Biochemist: The target is required for excision 1-B domain-containing protein isoform X2, from Oncorhynchus: MVPTDFQTLVHRFYAVQAERVEAYRLFDEGHEAYLRTGPHYDFDHYRQLVHEITQAFCGLSKEVLEIKERLHQDFDRPDLSEHIDKLQKKEKQKLELAMISRIRCVTEELEQIPARPVAL

The starting binder is a nanobody: QVQLVESGGGLVQAGGSLRLSCAASGFSDVYLELAWYRQAPGKEREWVAAIFLDGRITKYADSVKGRFTISRDNAKNTVYLQMNSLKPEDTAVYYCYVELAFPYWGQGTQVTVSA

Here is the predicted structure of the unmutated complex.
């Protein structure tokens, strides 16, 4: 059998959580680097950074959903599966709030720039 | 929960106009990108237009520049795509897209441009 054993699933879950911490760190570094491009802010680069971070978090969430399903189906642990589900909802909210705060910071730095012409 | 509902699609003759709406709910009025994509039968989904941040930056695909205008009504939490001078090659399903911490897609609205 090639199935992941219980300990391996738990290690995968913690590895995913460690990767989330690293993704937050990379986002903070990129946000600070963007702020240093002022007063001629490189918004296209910032947009690409946020896109890459979004893709990374989507990938990590998919791994957690696989782990959650296997804990329920392969190890008859619906209690752990439910606990992970609740944690994932909190992690999603935490990430959204963290991104909103940083995007607002970027918006505030752009407030002194007139709105773009409608004809674009 | 984020939900995106497109409306305003339909059948129109070449040279005509349509205005698509995307009603967004379940998220704050802060976003990185709010965009329109389209997909014609047998083709890849392609980006059409985007509005960034609180509306200060807009961008358009070359194929629609000068004909399409993206705009946002923050009070209604709604994004619009005004499509003028429509051509048969604009025929596609148009999708609303939002990116914050995760990508979100609407269900799509059909636009058909007849000769």
């Amino acid at each position: 059998m090639v199935p992941t054993d219980f300990q391996t699933l738990v290690h995968r879950f913690y590895a995913v959580q460690a990767e989330r911490v690293e993704a937050y760190r990379l986002f903070d570094e990129g946000h600070e680097a963007y702020l240093r491009t002022g007063p001629h802010y490189d918004f296209d680069h910032y947009r690409q950074l946020v896109h890459e971070i979004t893709q990374a978090f989507c990938g990590l969430s998919k791994e957690v959903l696989e782990i959650k399903e296997r804990l329920h189906q392969d190890f008859d642990r619906p209690d752990l599966s439910e606990h992970i589900d609740k944690l994932q909802k909190k992690e999603k909210q935490k990430l959204e709030l963290a991104m909103i705060s940083r995007i607002r910071c970027v918006t505030e730095e752009l407030e002194q720039i007139p709105a773009r012409p409608v004809a674009l | 929960q984020v939900q995106l509902v497109e409306s305003g699609g339909g059948l129109v003759q070449a040279g005509g106009s349509l205005r698509l709406s995307c009603a967004a709910s379940g998220f704050s009025d802060v976003y990185l990108e709010l965009a329109w994509y389209r997909q014609a039968p047998g083709k890849e989904r392609e980006w059409v237009a985007a509005i960034f941040l609180d509306g200060r930056i807009t961008k358009y695909a070359d194929s629609v520049k000068g004909r399409f205008t993206i705009s946002r009504d923050n009070a209604k939490n709604t994004v619009y795509l005004q499509m003028n001078s429509l051509k048969p090659e604009d025929t596609a399903v148009y999708y609303c897209y939002v990116e914050l911490a995760f990508p979100y897609w609407g269900q799509g609205t059909q636009v058909t441009v007849s000769a």

Which site are we discussing?

Structural biologist: A largely helical surface spanning target Phe43 to Ser61 and Lys92 to Arg116, mixing hydrophobic and charged side chains. Numbering is sequential along each chain, not by an antibody scheme. All structures and binding outcomes are predicted from modelled complexes, not measured. The starting nanobody cannot be placed reliably on the target.

Biochemist: Could nanobody substitutions Glu33 to Leu, Ala101 to Ser and Tyr104 to Arg weaken the interaction?

Structural biologist: Yes, they likely weaken it. Neither design docks convincingly, so contacts cannot say why.

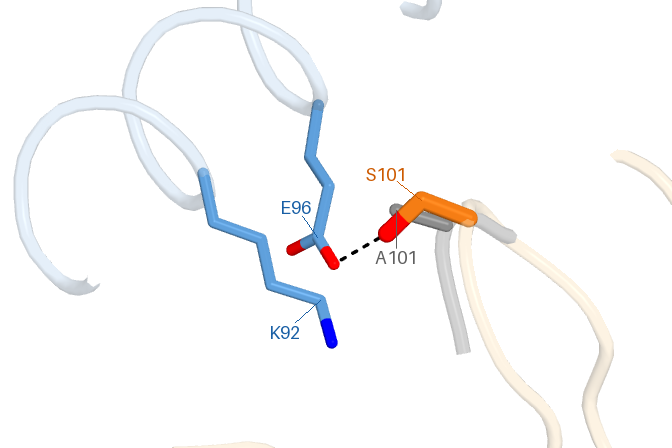
Ala101 to Ser overlaid near target Lys92 and Glu96, with the old side chain gray, the new orange and target residues blue. Dashes in these pictures mark polar contacts in a single prediction; the discussion ignores those that don't recur across predictions.

Biochemist: Are Glu99 to Arg and Ala101 to Met bad news for binding?

Structural biologist: No, the prediction is about neutral, despite a charge reversal and added bulk in CDR3. The start remains the running best.

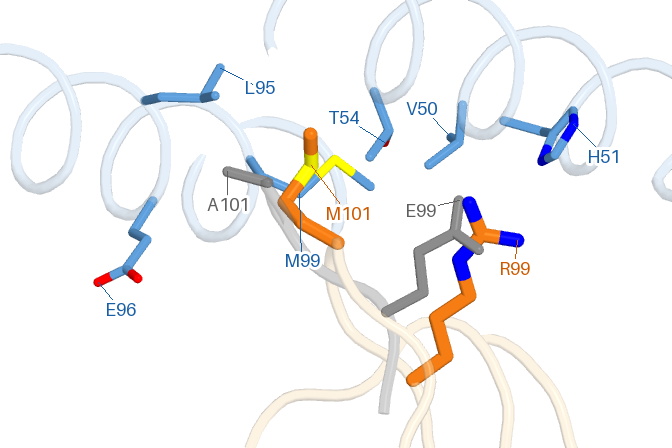
Glu99 to Arg and Ala101 to Met near target His51, Thr54 and Glu96.

Biochemist: Will the target be bound less tightly after Tyr97 to Pro and Pro103 to Gly?

Structural biologist: Yes, less tightly, by prediction. Both could alter CDR3's backbone, though no dependable complex supports that guess.

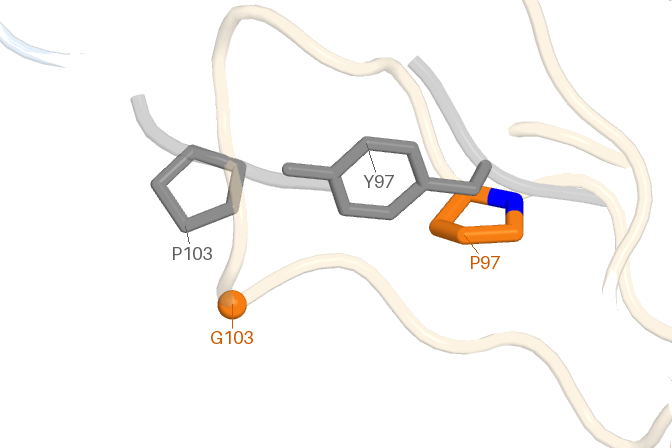
Tyr97 to Pro and Pro103 to Gly overlaid, with no target residue close enough to draw.

Biochemist: Do Leu32 to Arg and Phe102 to Trp favour binding or disfavour it?

Structural biologist: They are predicted to disfavour it. CDR1 gains a charge and CDR3 a larger ring, but the placement stays uncertain.

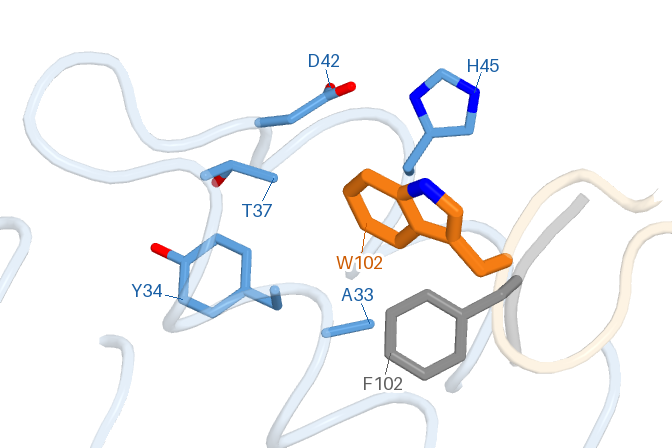
Phe102 to Trp overlaid near target Tyr34, Asp42 and His45.

Biochemist: How do Tyr97 to Phe and Phe102 to Lys affect the bound state?

Structural biologist: The modelled state is destabilised. CDR3 loses a hydroxyl and trades a ring for a charge, with no trustworthy contacts to interpret.

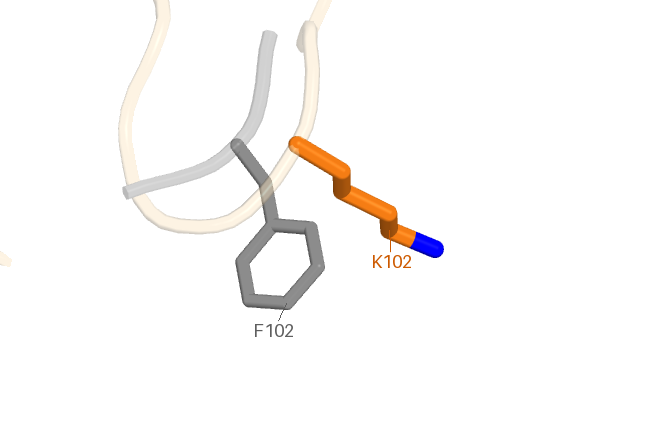
Phe102 to Lys overlaid, with no target residue within drawing range.

Biochemist: Could Val30 to Ile, Ile57 to Met and Ala101 to Gln weaken the interaction?

Structural biologist: Yes, probably. This mutant touches all three CDRs and still finds no clear orientation.

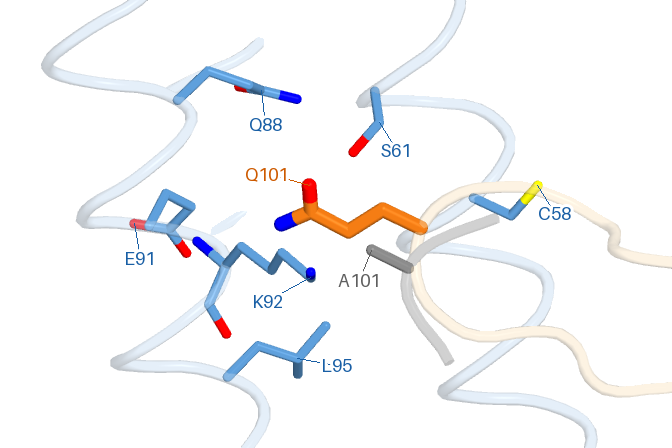
Ala101 to Gln overlaid near target Cys58, Lys92 and Leu95.

Biochemist: Are Leu32 to Gly and Glu99 to Asp bad news?

Structural biologist: Yes, predicted binding suffers. One side chain vanishes and another shortens, but the cause is unresolved.

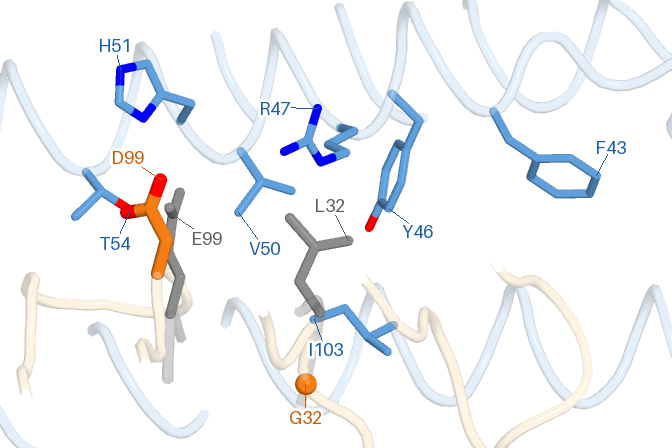
Leu32 to Gly and Glu99 to Asp near target Tyr46, Val50 and His51.

Biochemist: Is the target held less tightly after Leu32 to Tyr and Phe52 to Asp?

Structural biologist: Less tightly, the model suggests. CDR1 gains a ring and CDR2 loses one, again without a credible complex.

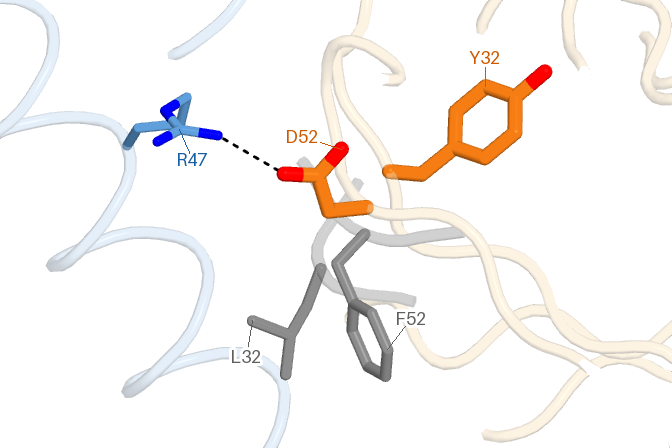
Leu32 to Tyr and Phe52 to Asp overlaid near target Arg47.

Biochemist: Do Phe102 to Ile and Tyr104 to Phe favour binding?

Structural biologist: They disfavour it in the prediction. Both positions are hydrophobic in this mutant, yet it still does not settle onto the target.

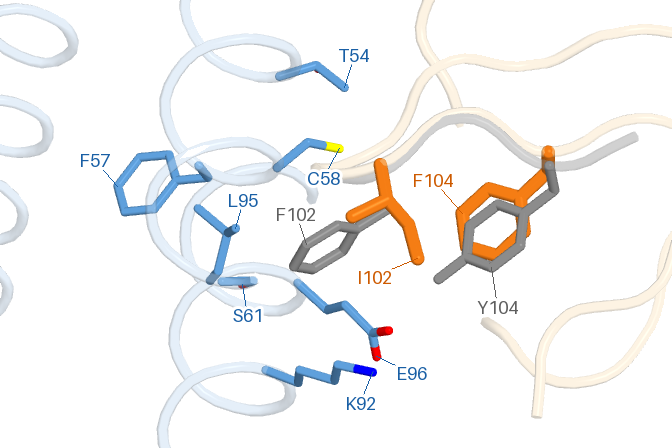
Phe102 to Ile and Tyr104 to Phe near target Phe57, Lys92 and Glu96.

Biochemist: What do Arg56 to Phe and Phe102 to Tyr do to the bound state?

Structural biologist: Its predicted stability is essentially unaltered, and its geometry still unclear. The start is still the running best.

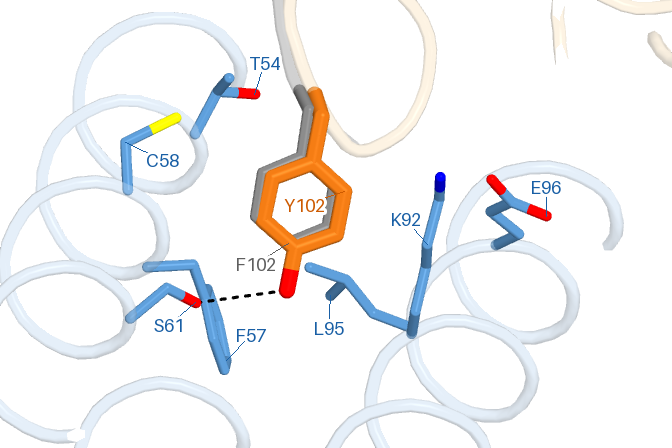
Phe102 to Tyr near target Phe57, Cys58 and Lys92.

Biochemist: Could Val30 to Trp and Phe52 to Leu weaken the interaction?

Structural biologist: Unlikely; they should strengthen it, and a credible complex appears. Trp30 in CDR1 lies against target Ile100, Arg104 and Thr107, while Leu52 in CDR2 meets target Phe43 and Arg47. The broad indole may cover hydrophobic surface that valine cannot reach, though either substitution could be responsible. This becomes the running best.

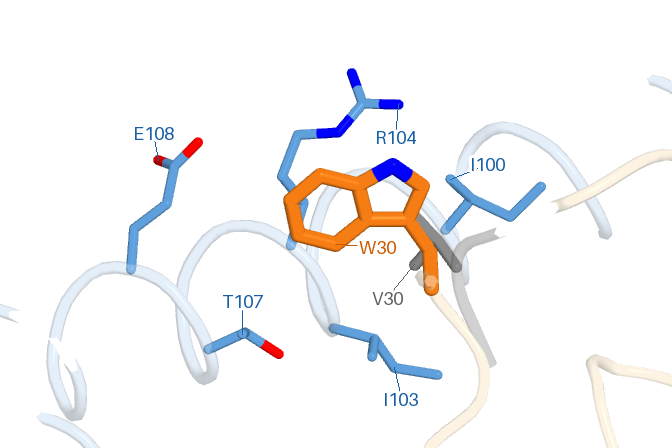
Val30 to Trp near target Ile100, Arg104 and Thr107.

Biochemist: Are Arg56 to Phe, Ala101 to Ser and Phe102 to Gln bad news?

Structural biologist: Yes, predicted binding suffers badly, and the placement becomes unreliable again. Arg56 only grazes target Leu110 and Glu111 in the running best, whereas Ala101 and Phe102 nestle against target Phe57, Leu95 and their neighbours. Putting polar groups on that greasy patch is the likelier cost.

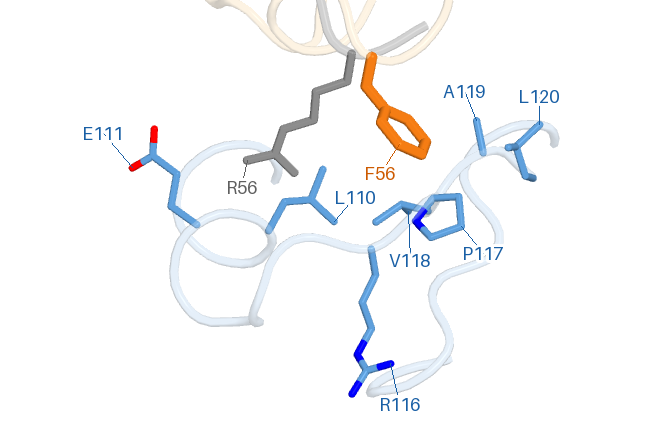
Arg56 to Phe overlaid near target Leu110, Glu111 and Arg116.

Biochemist: Will the target be bound less tightly after Leu32 to Phe and Pro103 to Ile?

Structural biologist: No, more tightly, by prediction. Phe32 keeps leucine's partners, target Phe43, Tyr46, Arg47, Val50 and Ile103, perhaps filling that space better. The binder's Pro103 touches only target Cys58, while isoleucine also reaches Thr54 and Gln55. Elsewhere, binder Arg56 gains a hydrogen bond to the backbone of target Leu110, Trp30 trades target Thr107 for Ile103, and Tyr104 leaves target Lys92. Both substitutions join the running best.

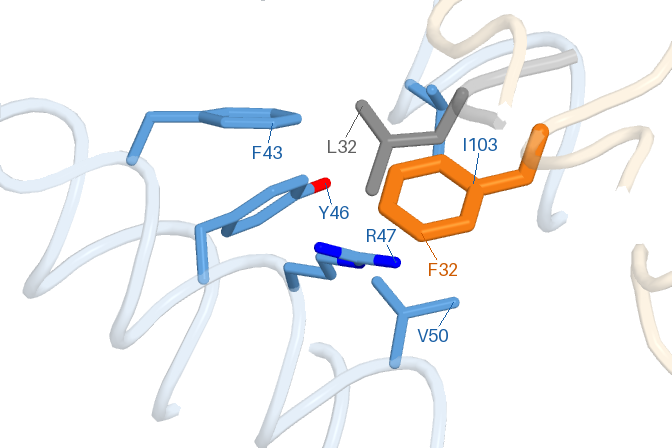
Leu32 to Phe near target Phe43, Tyr46 and Val50.

Biochemist: Do Phe32 to Leu, Arg56 to Tyr and Phe102 to Tyr favour binding or disfavour it?

Structural biologist: They strongly disfavour it in the model. Leu32 keeps only target Val50 and Ile103. Tyr56 loses arginine's hydrogen bonds to the target backbone at Thr107 and Leu110, and Tyr102 gives up target Phe57 and Glu96 while gaining Ser61. Binder Glu99 and Leu100 also lose hydrogen bonds, so the blame cannot be pinned on one position.

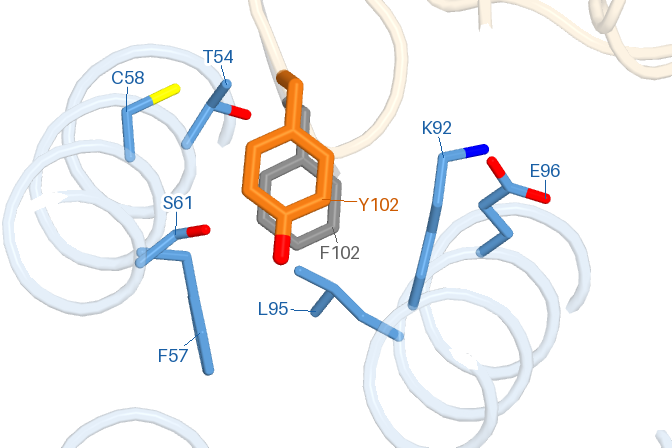
Phe102 to Tyr near target Phe57, Ser61 and Leu95.

Biochemist: How would you characterise the impact of Leu53 to Ile and Ile103 to Leu?

Structural biologist: The modelled bound state is greatly destabilised. Ile53 keeps target Phe43 and adds Thr107. Leu103 exchanges target Gln55 for His51, and binder Leu100 loses its backbone hydrogen bond to target Thr54. Both substitutions are isomer swaps, so branching may matter, although these modest shifts hardly explain so large a drop.

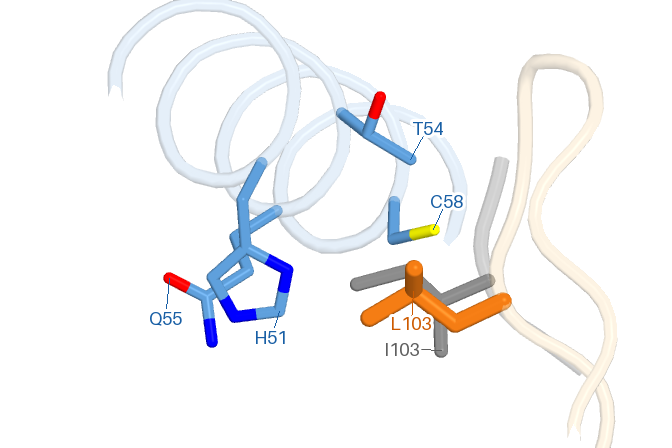
Ile103 to Leu near target His51, Thr54 and Cys58.

Biochemist: Could Glu33 to Lys, Leu100 to Val and Ile103 to Leu weaken the interaction?

Structural biologist: Yes, they likely weaken it severely, leaving no dependable complex. Glu33 forms a salt bridge with target Arg47 in the running best, and lysine would presumably be repelled there. Valine also shortens a side chain resting on target Ile100, and Leu103 again appears in a poorer mutant.

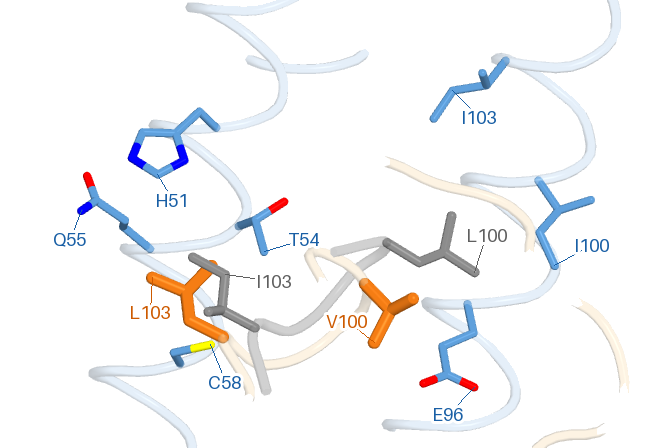
Leu100 to Val and Ile103 to Leu overlaid near target Thr54, Cys58 and Ile100.

Biochemist: Are Phe27 to Tyr, Asp29 to Asn and Leu52 to Tyr bad news?

Structural biologist: No, good news: predicted binding rises. Phe27 has no lasting contact, but Tyr27 lies along target Gln93, Glu96 and Leu97 and hydrogen-bonds to Glu96, plausibly through its new hydroxyl. Tyr52 touches target Phe43 as well as leucine's partner Arg47. Position 29 stays off the interface.

Binder Ala101 also picks up target Phe57, while Glu99 loses a hydrogen bond to the backbone of target His51. The Glu33 salt bridge goes too, so it seems dispensable. All three substitutions enter the running best.

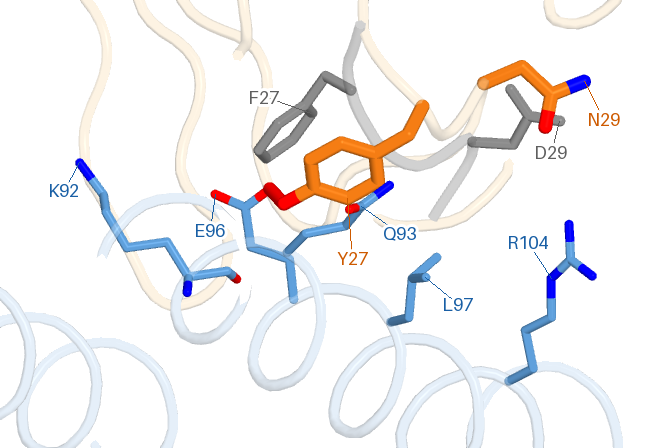
Phe27 to Tyr and Asp29 to Asn overlaid near target Gln93, Glu96 and Leu97.

Biochemist: Will the target be bound less tightly after Phe32 to Trp and Leu100 to Val?

Structural biologist: Yes, far less tightly, by prediction. Trp32 reaches no new partners. Val100 keeps target Ile100 but loses Glu96 and Met99, and binder Tyr27 loses its contacts. Valine may be too short, though the bulkier ring could also displace CDR1.

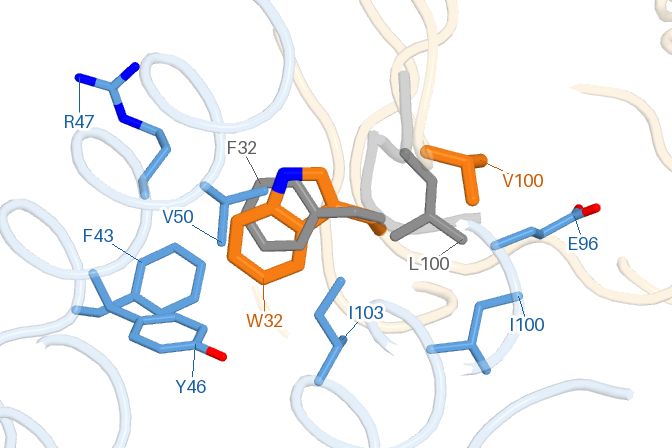
Phe32 to Trp and Leu100 to Val near target Tyr46, Val50, Glu96 and Ile100.

Biochemist: Which design is best overall?

Structural biologist: The one carrying Tyr27, Asn29, Trp30, Phe32, Tyr52 and Ile103: QVQLVESGGGLVQAGGSLRLSCAASGYSNWYFELAWYRQAPGKEREWVAAIYLDGRITKYADSVKGRFTISRDNAKNTVYLQMNSLKPEDTAVYYCYVELAFIYWGQGTQVTVSA

It is predicted to bind far better than the start, with moderate confidence in the interface.

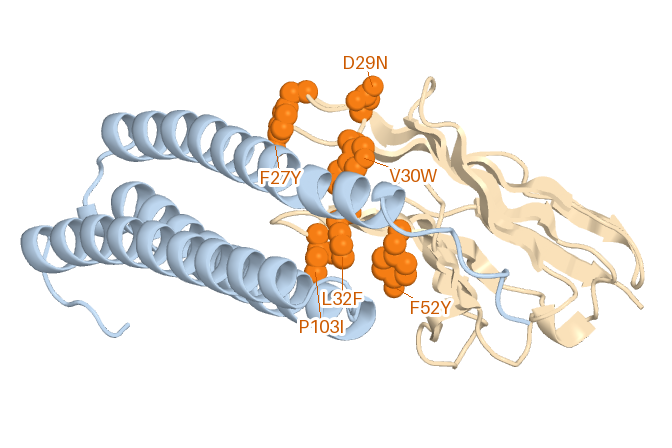
The final complex, with the target pale blue, the binder pale orange and side chains differing from the start as orange spheres.

Biochemist: So what does this target want from a binder?

Structural biologist: The predictions favour aromatic coverage of its helices: Trp30 against target Ile100 and Arg104, Phe32 and Tyr52 around target Phe43 and Arg47, and Tyr27 at target Glu96. In CDR3 they favour hydrophobic Leu100, Ala101, Phe102 and Ile103 over the patch around target Phe57, Cys58, Leu95 and Met99.

Polar contacts complete the modelled interface: binder Arg56 with the backbone of target Leu110 and Ile113, Lys59 with target Asp44, Glu99 with target His51, and Tyr104 with target Glu96.

They argue against polar replacements at binder positions 101 and 102, valine at 100, leucine at 103, lysine at 33, and shrinking or enlarging Phe32. Every mutant combines substitutions, so each single-position preference remains an inference.